# Shaping a minibinder against RecX

The target is regulatory protein RecX from Flavobacterium, possibly one domain of it: MNMIPQAIDLIVVHLITHNFLNEERFARSFARGKHRFKKWGRFRIESELKSRHISSYNITKALQEIPKEVYWTTFHELAEKHWESIKIQNLQQKRKKFCDFLLRKGYETSLIFEKLNDLEKGITSEW

The starting design is a 68-residue minibinder: DEEYLAELLYVGLENEGQLRKYLKGAKKYLKDNGNDPEVRKFAKEIIPVLEILIKIDEEEDEEDEEDQ

Folding the sequences together gives this model.
Amino acid sequence: MNMIPQAIDLIVVHLITHNFLNEERFARSFARGKHRFKKWGRFRIESELKSRHISSYNITKALQEIPKEVYWTTFHELAEKHWESIKIQNLQQKRKKFCDFLLRKGYETSLIFEKLNDLEKGITSEW
Amino acid sequence: DEEYLAELLYVGLENEGQLRKYLKGAKKYLKDNGNDPEVRKFAKEIIPVLEILIKIDEEEDEEDEEDQ
């Protein structure tokens, strides 16, 4: 009975099915809130909405709630802060830890690798 | 009851820390008015829900902070 993470998925599906939650409003609030407060990337937002059976249409609309400039700024600030926080001296281990973190947050691999290259060259946020 | 739960889900998504403020208020309300059976019934329904939603939020933060 203790199913806290999976219970929230089932609760959301139930509330939508019985019209206690508006699917589009929920999706938009979810995307906006998780990006703003948890710094999640699009892939994680999408994956979590899919697990709650939100339609592809409403996921697309929800991701539009995050302006491209805001997404870019948030990503770069998060990535820079995290890179500096890793205390590992071995550069290959530091790279892996950095990429794993941003992948867990749900950011695009191309964006992560481009940022990693910049950080290794000492280029930081004038973004 | 579903309407109330739906509203708490929106609040948690739209306002940082608001659920924690609600939990604090609910506990204080129970402390101040706990001799009223209706207050006890309400508190027994809402406090566990708030605690679960807050715990989920905290677990998401912990997952993000696995690297030290």

The site on RecX combines a hydrophobic surface, including I8, I11, L15, F20, L21 and F26, with a basic region formed by K34, K38, R44, R104 and K105. The binder meets it mainly through helices 1 and 3.

All structures and outcomes here are computed predictions, with nothing measured in a lab. Each variant is built on the running best and compared with it. Mutations are always in the binder, and target residues carry the label RecX.

## 1. L5V+A6F+E63Q+E66W

Problem: What does L5V+A6F+E63Q+E66W do to the starting design?

Solution: Predicted affinity falls sharply, and the binder cannot be placed reliably. L5 originally rests against RecX I11 and L15, A6 meets RecX F20, and E63 pairs with RecX R44. Altered packing or lost charge could be responsible.

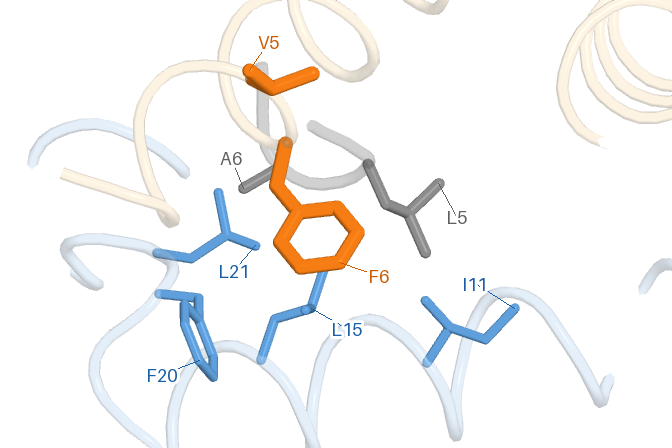
A6F and L5V overlaid on the earlier pose near RecX I11, L15 and F20, with old side chains gray, new ones orange and target residues blue. The close-ups each come from a single predicted structure, whose polar contacts are dashed; the text goes by what most predictions agree on, which may be fewer bonds.

## 2. Y10W+E14V+E60D

Problem: How does Y10W+E14V+E60D fare?

Solution: It badly underperforms in silico, with no convincing binding mode. Beforehand, Y10 nestles against RecX L21, R25 and F26, while E14 and E60 form salt bridges. Enlarging the ring, removing one acid and shortening another may each disturb that fit.

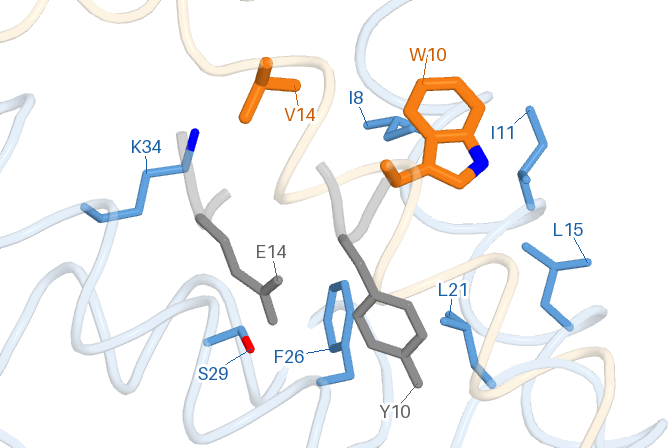
Y10W and E14V overlaid on the earlier pose near RecX L21, F26 and S29.

## 3. A6I

Problem: What happens with A6I alone, in helix 1?

Solution: Predicted affinity rises greatly, making this the running best. A6 lies against RecX F20, whereas I6 only grazes RecX F20 and L21, so local packing does not explain the gain. The binder may settle differently: F42 gains RecX F20 and E16 gains a salt bridge to RecX K34, while E2 and L5 lose contacts.

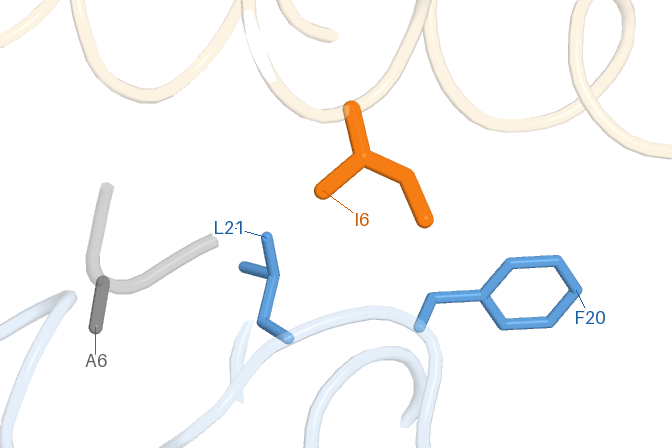
A6I beside RecX F20 and L21, with the old binder overlaid on the new pose.

## 4. I56Q

Problem: How does helix 3 respond to I56Q?

Solution: The mutation is predicted to impair binding severely. I56 makes hydrophobic contact with RecX I8, but the polar glutamine meets RecX P5 instead. The disturbance seems to spread, since E7 loses its salt bridge to RecX R25 and Y10 its hydrogen bond to the RecX N22 backbone.

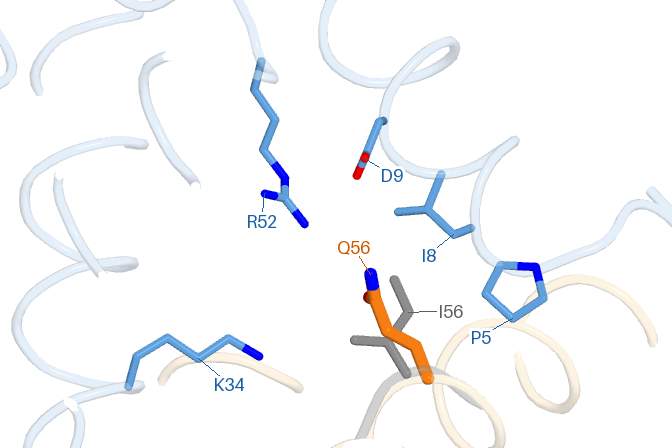
I56Q near RecX P5 and I8.

## 5. L53M

Problem: Does L53M, also in helix 3, make a difference?

Solution: The variant is expected to be a much weaker binder. L53 has no consistent target partner, and methionine merely brushes RecX I8. These contacts leave the drop unexplained.

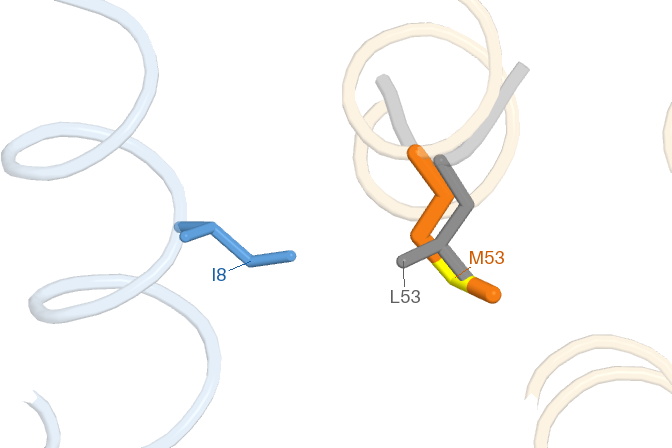
L53M beside RecX I8.

## 6. E45Q+I56M+E60Q

Problem: What follows from E45Q+I56M+E60Q along helix 3?

Solution: The set is predicted to be very damaging, and no dependable complex emerges. E45 had hydrogen-bonded to RecX H14, I56 had covered RecX I8, and E60 had paired with RecX K34. Neutral glutamine cannot keep that salt bridge, which is one plausible cost.

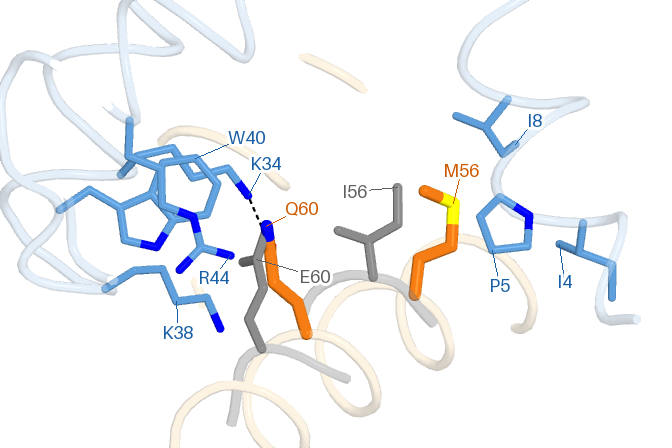
E60Q and I56M near RecX I8, K34, K38 and W40.

## 7. E16F+V49A+E60F

Problem: Where does E16F+V49A+E60F lead?

Solution: Predicted affinity plunges, and the binder's placement becomes uncertain. Loop residue E16 and helix residue E60 both pair with RecX K34 in the running best, which phenylalanine cannot do. V49A also shrinks a side chain that only just reaches RecX I11 and L15.

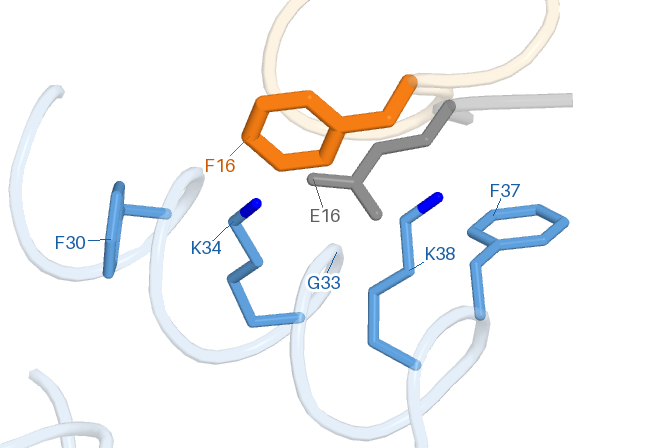
E16F near RecX F30, K34 and F37.

## 8. E45I+I52L+I56Q+E59I

Problem: What is the effect of E45I+I52L+I56Q+E59I in helix 3?

Solution: This variant outperforms in silico and becomes the running best. I45 keeps contact with RecX L15 but gives up RecX H14 and F20. Position 52 shifts from RecX M3 and I8 to RecX I4, A7 and I8, and I59 skims RecX N2 and I4. Q56 again trades RecX I8 for P5, but now also hydrogen-bonds to RecX N2. Since I56Q alone was damaging, its effect apparently depends on its neighbors.

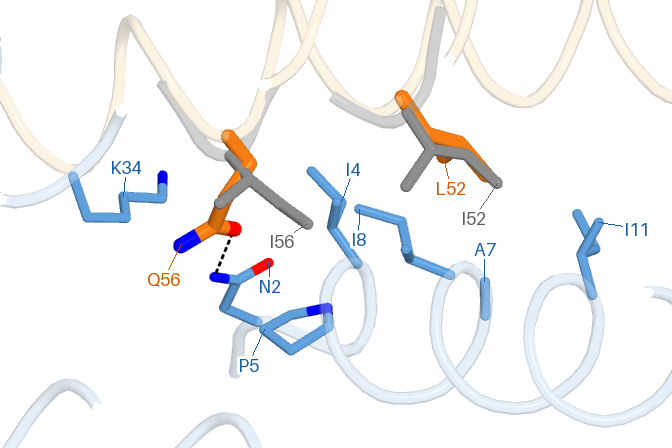
I52L and I56Q near RecX N2, I4, P5, A7 and I8.

## 9. D57E+D64W+D67R

Problem: How does D57E+D64W+D67R, late in helix 3, compare?

Solution: It is expected to bind far more weakly, and its pose is unresolved. The original aspartates form salt bridges with RecX K38, R104 and K105. Removing one negative charge and reversing another probably suits this basic region poorly.

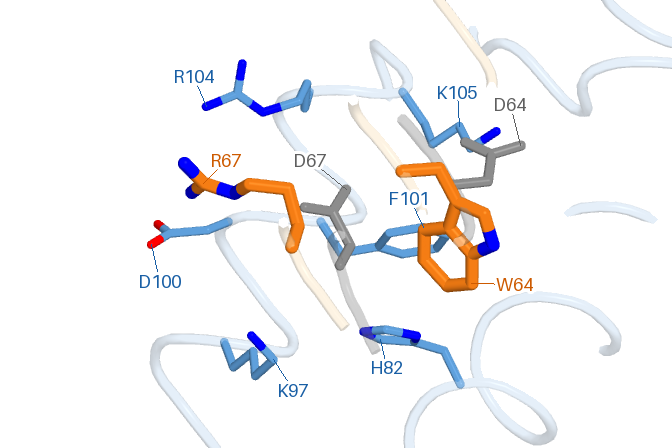
D67R and D64W near RecX F101, R104 and K105.

## 10. Y10W+L13Y+E16D+E60F

Problem: What comes of Y10W+L13Y+E16D+E60F?

Solution: Predicted affinity falls steeply, with no trustworthy docking arrangement. Y10 and L13 share the surface around RecX F26, where larger rings may crowd each other. Both acidic partners of RecX K34 also change, so the cause cannot be isolated.

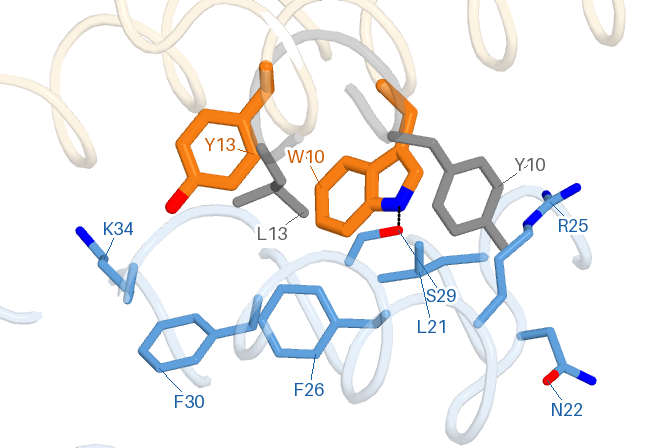
Y10W and L13Y near RecX L21, R25, F26 and S29.

## 11. N15T+F42Y+E63D+Q68H

Problem: How does N15T+F42Y+E63D+Q68H turn out?

Solution: It underperforms heavily in silico. T15 leans on RecX F37 and Y42 retains RecX F20, while H68 has no lasting partner. D63 loses glutamate's salt bridges to RecX R44 and R104, leaving a backbone hydrogen bond to the latter. Shorter reach may matter, as may Q56 losing its bond to RecX N2.

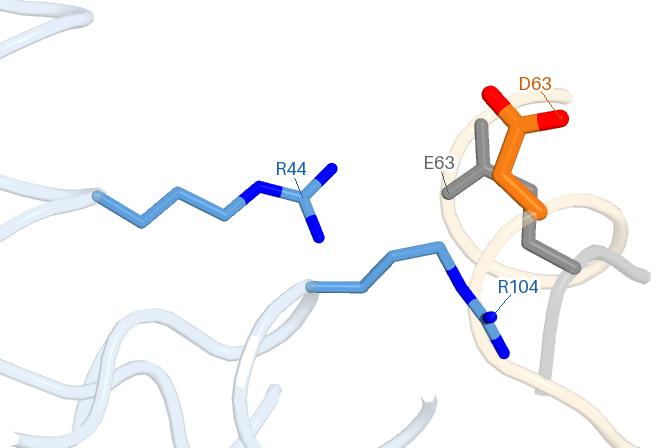
E63D beside RecX R44 and R104.

## 12. E7V+I59F+E60L+D67S

Problem: What does E7V+I59F+E60L+D67S change?

Solution: Binding is predicted to suffer greatly, and no reliable pose remains. E7, E60 and D67 had paired with RecX R25, K34 and R104, respectively. Their replacements are uncharged, suggesting lost electrostatic attraction.

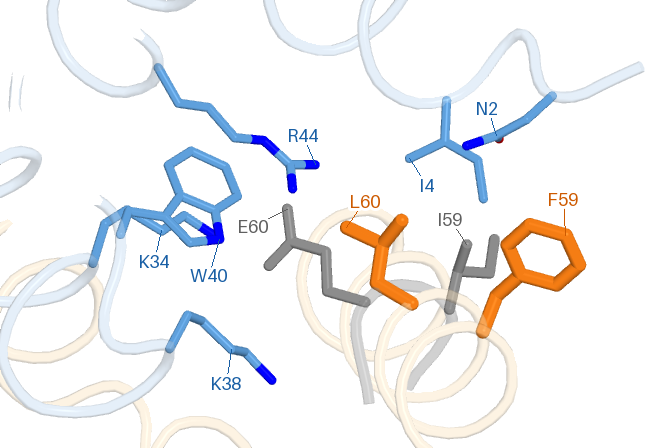
E60L and I59F overlaid on the earlier pose near RecX I4, K34, K38 and W40.

## 13. I6Y+L52K+D67E

Problem: How does the design respond to I6Y+L52K+D67E?

Solution: The combination is predicted to be highly damaging. Y6 lies against RecX F20 and L21, and E67 preserves the bridge to RecX R104. K52, however, keeps RecX I8 while losing RecX I4 and A7. Placing a charge on this hydrophobic patch is a plausible liability.

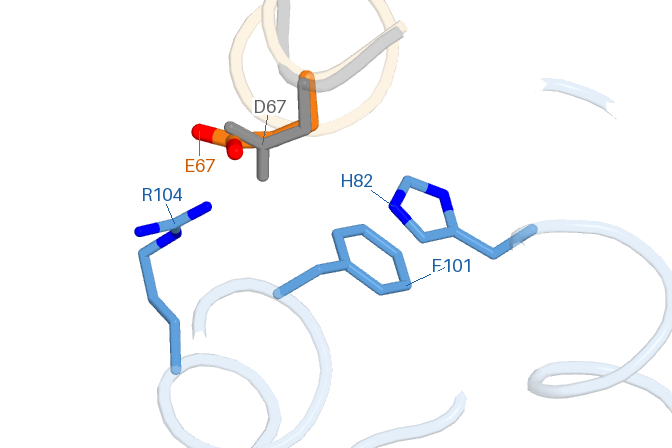
D67E near RecX H82, F101 and R104.

## 14. Y10L+K55E+D57E+D67M

Problem: What results from Y10L+K55E+D57E+D67M?

Solution: A much weaker binder is expected. Without tyrosine's ring and hydroxyl, L10 loses RecX F26 and the hydrogen bond to RecX N22. E57 and M67 still touch RecX K38 and R104, respectively, but without salt bridges. Any of these losses could contribute.

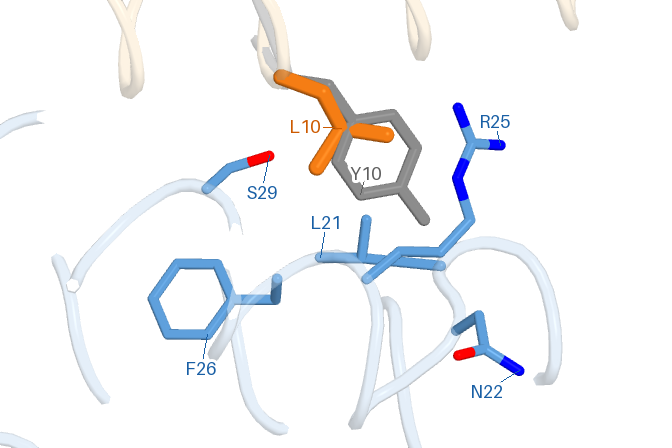
Y10L near RecX L21, N22, R25 and F26.

## 15. E7V+Y10A+E14N+D64G

Problem: How does E7V+Y10A+E14N+D64G perform?

Solution: Predicted affinity drops far below the running best, and the complex is poorly defined. Alanine removes the ring lying on RecX F26, while E7V and D64G remove acids paired with RecX R25, R104 and K105. Glycine may also loosen helix 3.

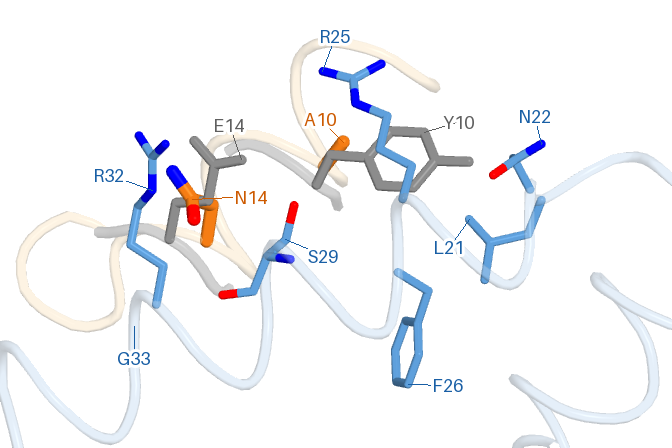
E14N and Y10A overlaid on the earlier pose near RecX N22, R25, F26 and S29.

## 16. V11A+F42L+V49L

Problem: What happens with V11A+F42L+V49L?

Solution: The set is predicted to improve binding and becomes the running best. Position 11 still has no steady target partner, and L42 keeps RecX F20. The longer L49 reaches RecX I8 as well as I11, while L53 and Q56 also close onto RecX I8. Fuller hydrophobic coverage may explain the gain, though no mutation is tested alone.

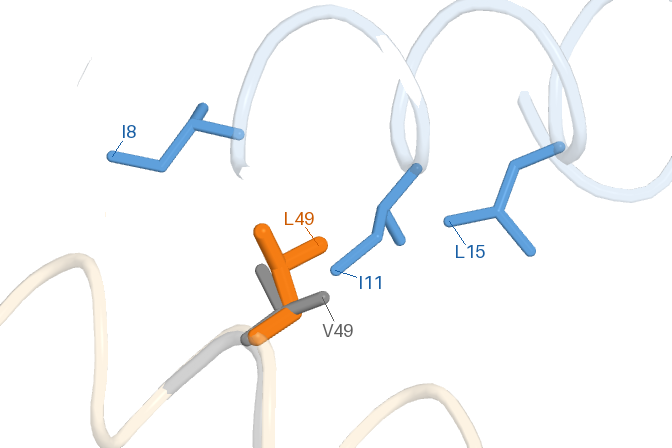
V49L near RecX I8, I11 and L15.

## 17. D67E

Problem: What does D67E do by itself?

Solution: It is predicted to be tolerated, with essentially no change, so the running best keeps D67. Either acid touches RecX F101 and pairs with RecX R104. This suggests that the drop in variant 13 involves I6Y, L52K or both.

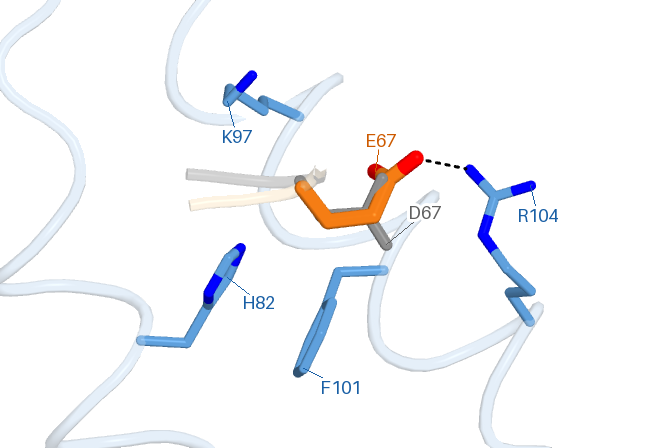
D67E near RecX K97, F101 and R104.

## The resulting design

The overall best is variant 16, which carries A6I+V11A+F42L+E45I+V49L+I52L+I56Q+E59I. It far outperforms the starting design in silico, with a confidently predicted interface.

Its sequence is: DEEYLIELLYAGLENEGQLRKYLKGAKKYLKDNGNDPEVRKLAKIIIPLLELLIKQDEIEDEEDEEDQ

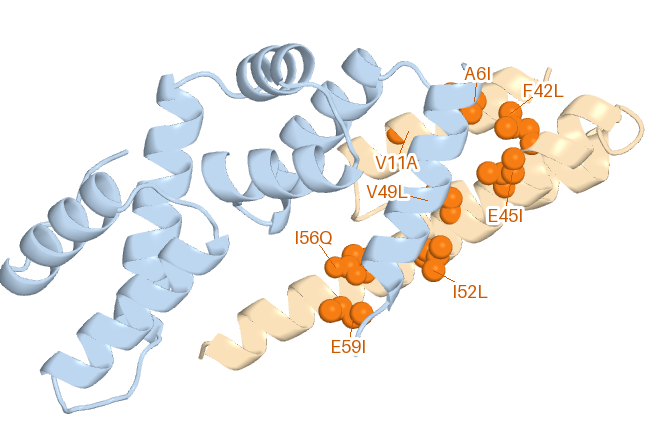
The final complex, with RecX pale blue, the binder pale orange and side chains that differ from the start as orange spheres.

## What RecX wants from a binder

On helix 1, the predictions favor tyrosine at position 10, which combines ring packing with a hydrogen bond to the RecX N22 backbone. Hydrophobic L9 and L13 flank it, while E7 and E14 engage RecX R25 and S29. Isoleucine at position 6 gives the only gain traced to a single mutation.

On helix 3, they favor aliphatic side chains at 42, 45, 49, 52 and 53, covering RecX F20, L15, I11, I8 and I4. Glutamine at 56 is favored only alongside its accompanying mutations.

Facing the basic region, they favor acids at 16, 57, 60, 61, 63, 64 and 67, with either aspartate or glutamate at 67.

The predictions argue against stripping those charges, replacing Y10, shortening E63, or putting lysine at 52 or methionine at 53. Apart from L53M, these warnings rest on combined mutations, so each individual cost remains uncertain.